# A minibinder against an arginine transport protein

The starting design is a 65-residue minibinder that lays its first strand alongside a strand of its target, the arginine transport system substrate-binding protein from Gallaecimonas.

Target sequence: MRKAVWLGLLYCCTWGLAAADEVSGAGRPLVFGTEATYPPFEYRDDASQLVGIDIDVAHAVCELLQRPCIIIEHPFDSLLDELEDGELDAVIAALDISSRYDNSIRFSDPYYRNSAVYVTLKDATDRYAKSGYIGVQNGSSHQQYLIDQRQWQLTSYDDLNGALNELRAGRISAIFVDAAVANAWLSDPANKDLRLMGSPIRDLRYFGRGMGIALSRGERSDALLDAINKALAKLREDKSLDHILSHYLQVH

Starting design: MREVIVYVPIPLFPSEAAAEAFLREFARGEARRYRRSDGGDAVSGVARSVADGRRILEEHVRPAD

Here is the predicted structure of the unmutated complex.
Amino acid sequence: MRKAVWLGLLYCCTWGLAAADEVSGAGRPLVFGTEATYPPFEYRDDASQLVGIDIDVAHAVCELLQRPCIIIEHPFDSLLDELEDGELDAVIAALDISSRYDNSIRFSDPYYRNSAVYVTLKDATDRYAKSGYIGVQNGSSHQQYLIDQRQWQLTSYDDLNGALNELRAGRISAIFVDAAVANAWLSDPANKDLRLMGSPIRDLRYFGRGMGIALSRGERSDALLDAINKALAKLREDKSLDHILSHYLQVH
Amino acid sequence: MREVIVYVPIPLFPSEAAAEAFLREFARGEARRYRRSDGGDAVSGVARSVADGRRILEEHVRPAD
Repeated sequence: MRKAVWLGLLYCCTWGLAAADEVSGAGRPLVFGTEATYPPFEYRDDASQLVGIDIDVAHAVCELLQRPCIIIEHPFDSLLDELEDGELDAVIAALDISSRYDNSIRFSDPYYRNSAVYVTLKDATDRYAKSGYIGVQNGSSHQQYLIDQRQWQLTSYDDLNGALNELRAGRISAIFVDAAVANAWLSDPANKDLRLMGSPIRDLRYFGRGMGIALSRGERSDALLDAINKALAKLREDKSLDHILSHYLQVH
Repeated sequence: MREVIVYVPIPLFPSEAAAEAFLREFARGEARRYRRSDGGDAVSGVARSVADGRRILEEHVRPAD
């Protein structure tokens, strides 16, 4: 039916231009990289399904661009290398928009603005928590922030489940992390032994630009970045982004 | 082994039958319906590789004939 009537449509319809030869959005999937150990942004739920803010945002972007998604899990510290190598079209992994990445990386407009906070053991005093090593995710803005503060001893971890284990073992005294992640931890009954230390921190050099989708440079990637930014604007305008964020950022 | 997850928004299928055929492709229990928290619907499945995911998409989510 569709191929058989293409000639007729070109002559009769003001909408008929180029319909026969256009590649649909289903022709080329968008390939995203992430690391599914970072609730509420990307994680496995109780049924082992990949879920979270970043998963819903990626899928909503793909829907608006009329393309399927492929989502690949990688270690966090390898995501940008995989992007630069062309294995991924984009990375969505709770990445803070930052100039500390080289000029080969571009970020979308922000889809979430976060703050950072310390987490310690519920029974620890603030004095104890400040006296030891602070755990951070390796390669994160949190790591760089604490390095630049010059008043902390640091231990970095490939993912923060390792940091939680070390906190409970007493080998580190606190963890510095996105406030949304800390709150997700504290909402889990398994983590009743944890508490926040101090108030959330915002510092525009590290956390104030928001989280963005990362792409490499290049003509194709620049066109894709423009399309992603238009999709994000649509998701803000129709409140879809607000619904995604409020669903995952539950307040106790 | 890294997981490769293929996700297709429901509106991209030419029919509900095409969506059901896609579900059967990903081996029993590996593909499922995914509902986004904003209300969007999709089907997802786990592929063996990116190349395998692209092949499956070409077979089931092709432009209308």

Backbone hydrogen bonds join binder Glu3, Ile5 and Tyr7 to target Glu73, Ile71 and Cys69. The binder's second strand meets the target helix carrying Asp56, His59 and Glu63, while its second helix covers target Pro29, Pro68 and Ile70. Every structure and effect on binding here is a computed prediction, not a measurement.

## The strands and neighboring loops

How would arginine in place of both Glu3 and Ser44 change the binder's engagement with the target? Glu3 forms a salt bridge with target Arg44 but lies near the like-charged Glu73, and Ser44, in the third strand, grazes target Gln49.

Predicted engagement strengthens, and this design becomes the current lead. Binder Arg3 keeps the backbone bond and rests against target Glu73 and Arg44, despite sharing the latter's charge. Binder Arg44 hydrogen-bonds to the backbone of target Leu50, while Ile5 and Tyr34 lose their contacts with target Leu50 and Gln49. Either the new bond or relief of repulsion near Glu73 could explain the gain.

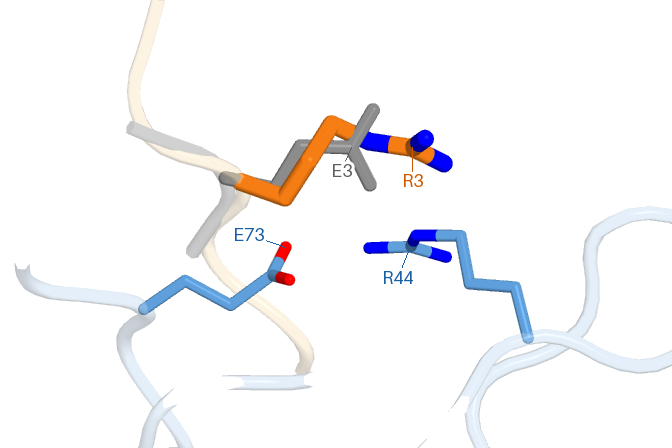
Arginine (orange) in place of binder Glu3 (gray), with target Arg44 and Glu73 (blue). Throughout, dashed lines are the polar contacts of just the one model drawn; the text follows the consensus of the predictions, so the two can differ.

Do phenylalanine in place of Leu12 and alanine in place of both Ser37 and Asp65 weaken or strengthen the grip? All sit in loops: Leu12 touches target Gln66, Arg67 and Pro68, Ser37 hydrogen-bonds to target Asp56 and touches His247, and Asp65 has no lasting partner.

They strengthen the modelled grip, and all three are carried forward. Phe12 also reaches target Glu63. Ala37 keeps only its backbone bond to Asp56 but now touches target Ile244 as well as His247, and Ala65 stays free. Better nonpolar packing is plausible, though no single mutation can be credited.

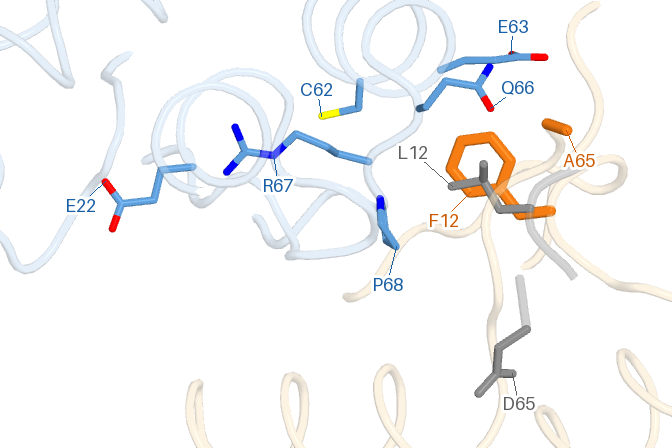
Phenylalanine in place of Leu12 and alanine in place of Asp65, with target residues including Glu63, Gln66, Arg67 and Pro68.

## The third strand and the tail

Does a design with aspartate in place of Ala42 and valine in place of Ala64 lose affinity? Neither alanine, one in the third strand and one in the tail, consistently touches the target.

Yes, predicted affinity falls sharply, and the current lead stays. The binder cannot be placed reliably, so there are no contacts to explain the loss.

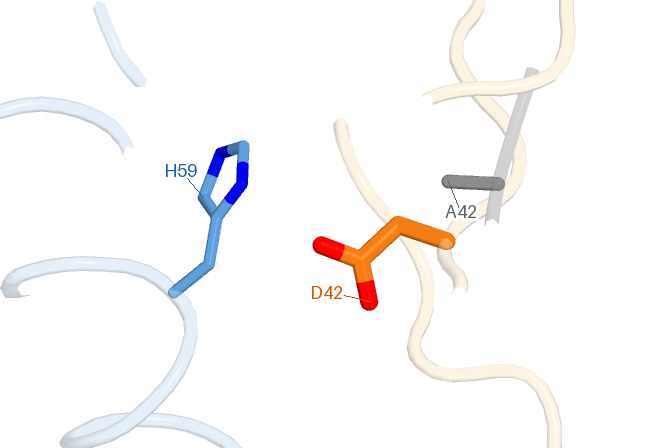
Aspartate in place of Ala42, with target His59.

Does valine in place of the unengaged Ala64, taken alone, strengthen, weaken or preserve binding?

It weakens binding, by this computed estimate, and is dropped. Val64 gains contacts with target Ala26 and Gln66, which do not explain the decline. The milder loss suggests that Asp42 adds damage of its own in the previous design.

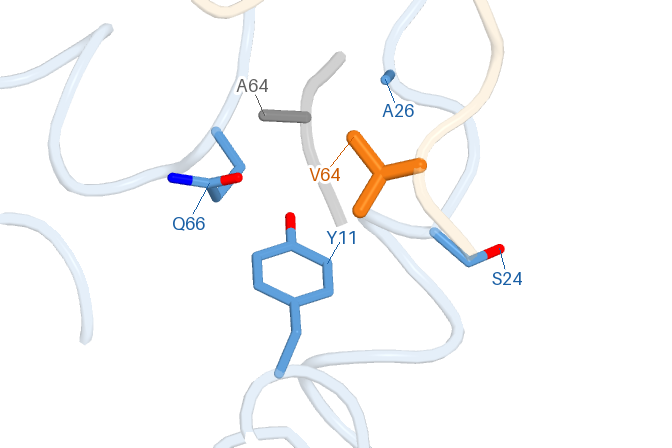
Valine in place of Ala64, with target Tyr11, Ser24, Ala26 and Gln66, the old binder overlaid on the new pose.

How would isoleucine in place of Val8, aspartate in place of Ala42 and valine in place of Ala64 change the interaction? Of these, only first-strand Val8 reaches the target, brushing its Pro68.

They are predicted to weaken it greatly, and none is kept. Ile8 has no lasting partner, Asp42 grazes target His59, Val64 meets target Gly25, and Tyr7 gains target Ile71. Isoleucine thus fails to rescue the other two mutations, and the contacts offer no clear cause.

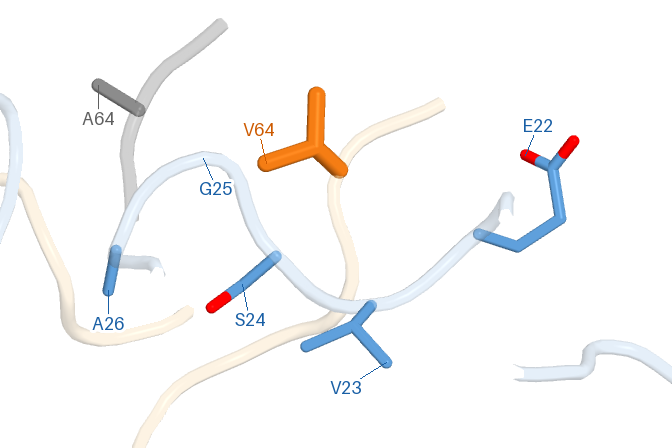
Valine in place of Ala64, with target Glu22 through Ala26, the old binder overlaid on the new pose.

## The first helix

How would leucine in place of Glu25 change engagement? This glutamate sits in the binder's first helix, out of contact with the target.

Computed engagement strengthens, making this the current lead. Leu25 is equally unengaged, so contacts do not explain the gain. Leucine suits helices and might steady the binder's own fold.

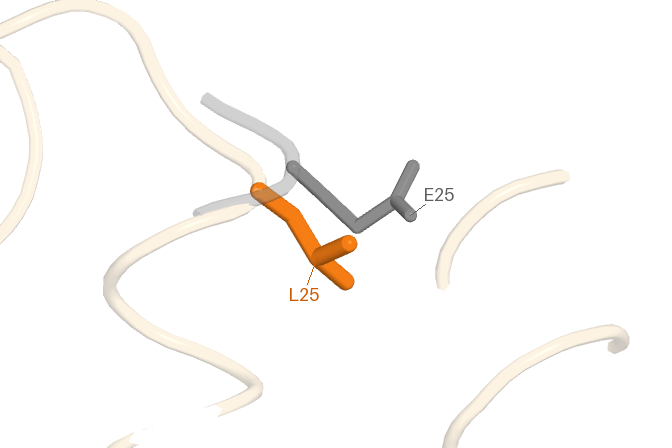
Leucine in place of Glu25, with no target residue close enough to draw.

## Across the sheet

Do isoleucine in place of Tyr34 and methionine in place of binder Arg44 weaken or strengthen the grip? Second-strand Tyr34 hydrogen-bonds to target Asp56 and lies against His59. In the current lead, Arg44 bonds to both target His59 and the Leu50 backbone.

They weaken the predicted grip and are set aside. Ile34 loses contact, Met44 only brushes target Gln49 and Leu50, and binder Asp38 loses a hydrogen bond to target Ser240. The nonpolar replacements probably cannot stand in for the lost bonds, though their shares are unresolved.

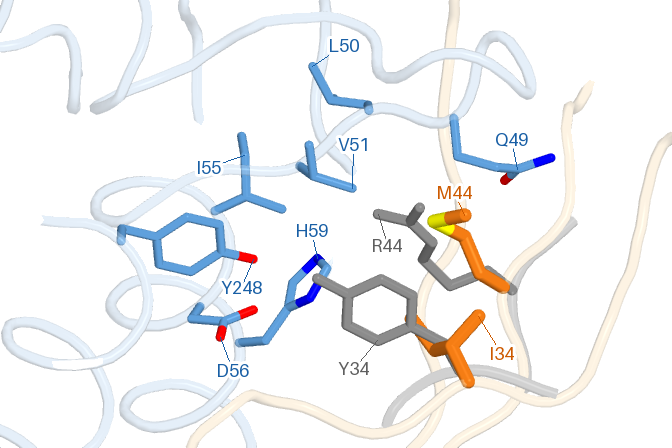
Isoleucine in place of Tyr34 and methionine in place of binder Arg44, with target residues including Gln49, Leu50, Asp56 and His59.

Does the design with tryptophan in place of Arg3 lose affinity? Arg3 leans on the like-charged target Arg44 and pairs its backbone with target Glu73.

No, predicted affinity is about the same, and the current lead keeps arginine. Trp3 preserves both contacts. Removing the charge brings no clear benefit, suggesting that backbone pairing and packing matter more here than a positive side chain.

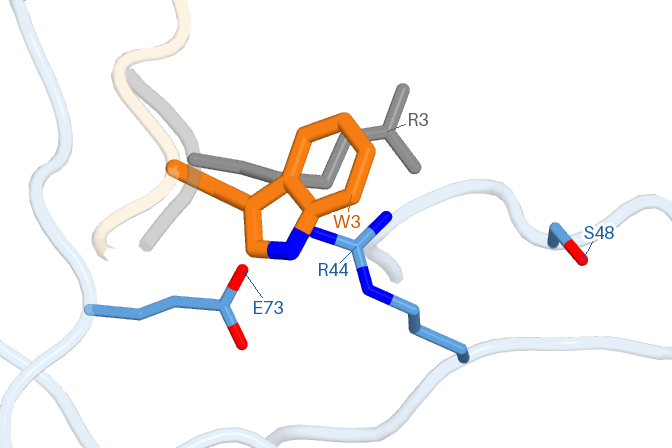
Tryptophan in place of Arg3, with target Arg44, Ser48 and Glu73.

What is the best estimate for binding with aspartate in place of Pro9 and arginine in place of Tyr34? First-strand Pro9 rests against target Glu63, and Tyr34 engages target Asp56 and His59.

Binding is predicted to be far weaker, and neither mutation is kept. No dependable bound arrangement emerges. Aspartate might repel Glu63, and the tyrosine ring might be missed, but the effects cannot be separated.

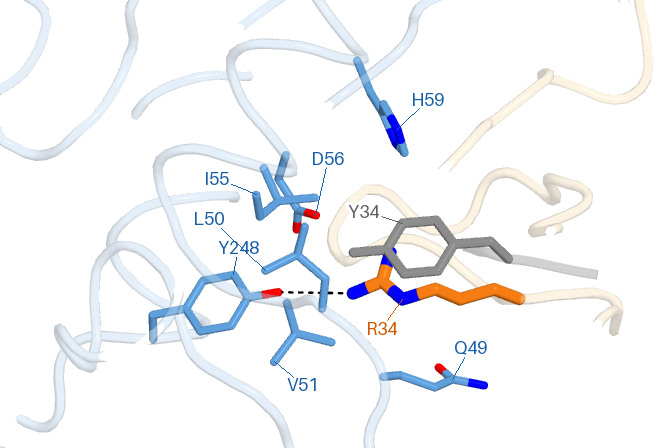
Arginine in place of Tyr34, with target residues including Ile55, Asp56 and His59.

How would leucine in place of binder Arg44 change the interaction? This arginine is the one that bonds to target Leu50 and His59.

It would weaken the modelled interaction, so arginine stays. Leu44 merely skims His59. Binder Arg32 gains a hydrogen bond to target Gln49, but Tyr34 loses target His59 and Asp38 loses its bond to target Ser240. As with methionine, the likely problem is a side chain unable to make arginine's hydrogen bonds.

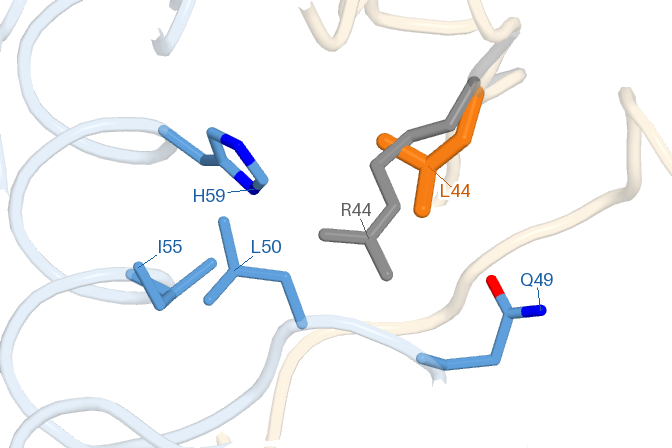
Leucine in place of binder Arg44, with target Gln49, Leu50, Ile55 and His59.

## Around target Glu63 and Pro68

How would glycine in place of Phe12 change engagement? In the current lead, the ring covers target Gln66, Arg67 and Pro68.

Predicted engagement weakens greatly, and phenylalanine is retained. Gly12 holds nothing steadily. Binder Arg32 loses target Gln49, and binder Tyr34 and Arg44 lose target His59, although Ile5 regains target Leu50. Lost packing and a more flexible loop may unsettle the wider interface.

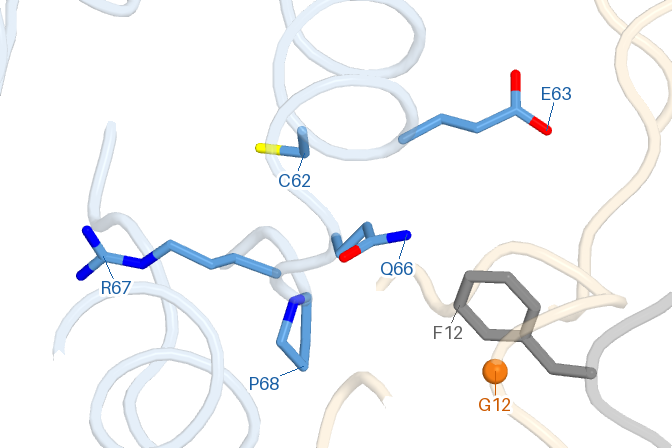
Glycine in place of Phe12, with target Cys62, Glu63, Gln66, Arg67 and Pro68.

Do isoleucine in place of Val6, glutamate in place of Pro11 and tryptophan in place of binder Arg44 weaken or strengthen the grip? First-strand Val6 lightly touches target Cys69 and Ile70, loop residue Pro11 grazes target Glu63, and Arg44 bonds to target Leu50 and His59.

They severely weaken the computed grip and are discarded. The binder's position becomes uncertain. Losing arginine's bonds and placing an acid near Glu63 are both plausible causes.

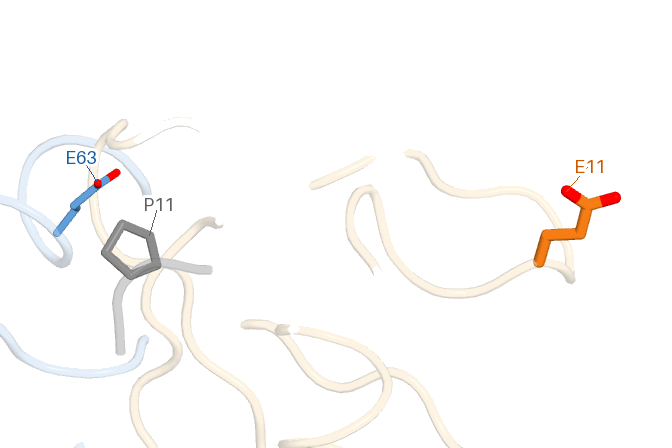
Glutamate in place of Pro11, with target Glu63, the variant overlaid on the earlier design's pose.

Does a design with glutamate in place of both Pro11 and Asp38 lose affinity? Pro11 skims target Glu63, while loop residue Asp38 hydrogen-bonds to target Ser240 and touches Ile244.

Yes, much predicted affinity is lost, and the current lead stands. Glu11 finds no partner, and Glu38 lies near the like-charged Glu63, without aspartate's contacts. Tyr34 loses its bond to target Asp56 and its contact with His59, and binder Arg36 slips off Asp56. Repulsion from this acidic helix may shift the binder, though neither mutation is isolated.

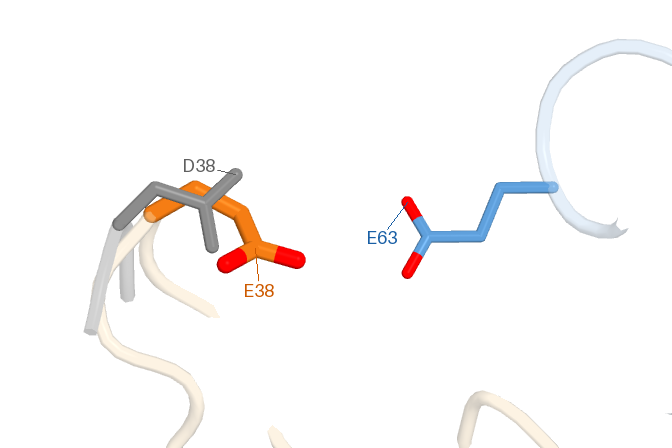
Glutamate in place of Asp38, with target Glu63, the old binder overlaid on the new pose.

Would threonine in place of Val6, alanine in place of Phe12 and phenylalanine in place of Ala64 strengthen, weaken or preserve binding? Val6 brushes target Cys69 and Ile70, Phe12 covers target Gln66 through Pro68, and Ala64 now just reaches Gln66.

They weaken it greatly, by this prediction, and none carries forward. No trustworthy placement is found. Losing the ring at position 12 would fit the glycine result, but the other mutations may contribute.

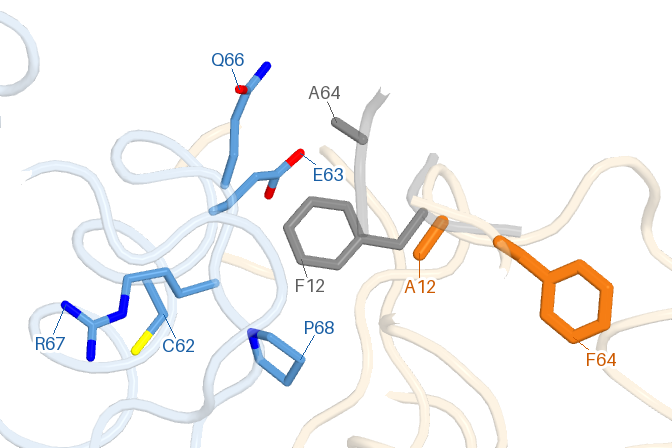
Alanine in place of Phe12 and phenylalanine in place of Ala64, with target residues including Gln66 through Pro68, the variant overlaid on the earlier design's pose.

## The second helix and the sheet

How would glycine in place of Leu57 change the interaction? From the binder's second helix, this leucine nestles against target Pro29, Pro68 and Ile70.

It would greatly weaken the predicted interaction, so leucine remains. Gly57 scarcely reaches the prolines. Binder Arg54, Glu58 and Val61 pick up target Ile70, Pro29 and Gly27, respectively, while binder Tyr34 and Arg44 lose target His59. Glycine probably leaves the hydrophobic patch unfilled and may also loosen the helix.

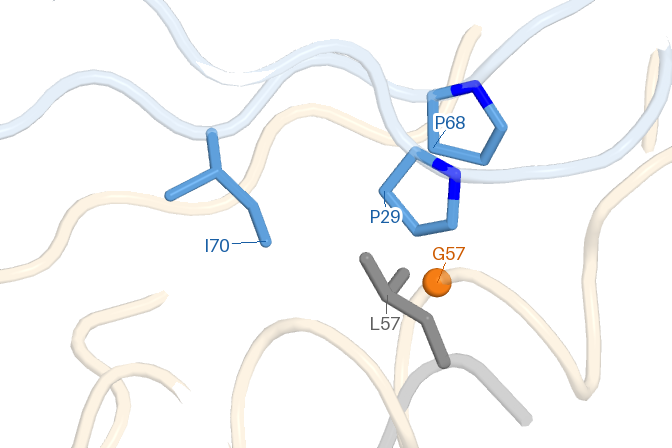
Glycine in place of Leu57, with target Pro29, Pro68 and Ile70.

How would glutamate in place of Val4, phenylalanine in place of Tyr34 and threonine in place of Val43 change engagement? Among these strand residues, Val4 touches target Ile72, Tyr34 engages target Asp56 and His59, and Val43 has no regular partner.

Modelled engagement falls steeply, and the current lead is unchanged. The binder has no reliable position. A charge beside Ile72 could be costly, and phenylalanine lacks the hydroxyl for bonding to Asp56, but neither explanation is tested alone.

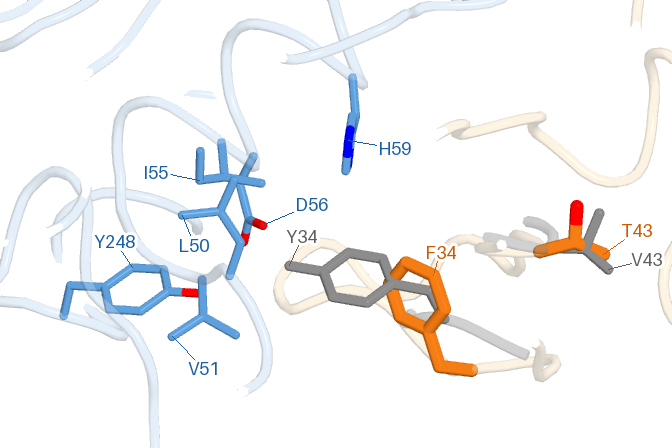
Phenylalanine in place of Tyr34 and threonine in place of Val43, with target residues including Ile55, Asp56 and His59.

## The whole interface

The best design is the one that adds Leu25 to Arg3, Phe12, Ala37, Arg44 and Ala65. It is predicted to bind far better than the start, with a confidently modelled interface.

Final design: MRRVIVYVPIPFFPSEAAAEAFLRLFARGEARRYRRADGGDAVRGVARSVADGRRILEEHVRPAA

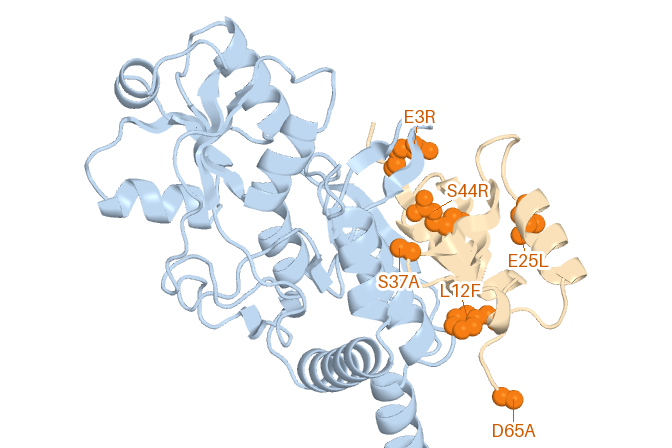
The final complex, with the target pale blue, the binder pale orange and side chains that differ from the start as orange spheres.

The predictions favor a binder whose first strand pairs with target Cys69, Ile71 and Glu73, with arginine or tryptophan serving about equally at position 3. They favor bulky nonpolar side chains around target Pro68, supplied by Phe12 and Leu57, and leucine at position 25, away from the interface. The polar side of the site appears to want hydrogen-bonding partners: binder Arg44 for target Leu50 and His59 and, less certainly, Tyr34 for target Asp56 and Asp38 for target Ser240. Binder Arg36, never varied, supplies a salt bridge to target Glu63.

The predictions disfavor glycine at binder position 12 or 57, leucine at 44 and valine at 64, especially alongside aspartate at 42. New acidic residues at 4, 9 or 11 also look best avoided, although that evidence comes only from combined mutations.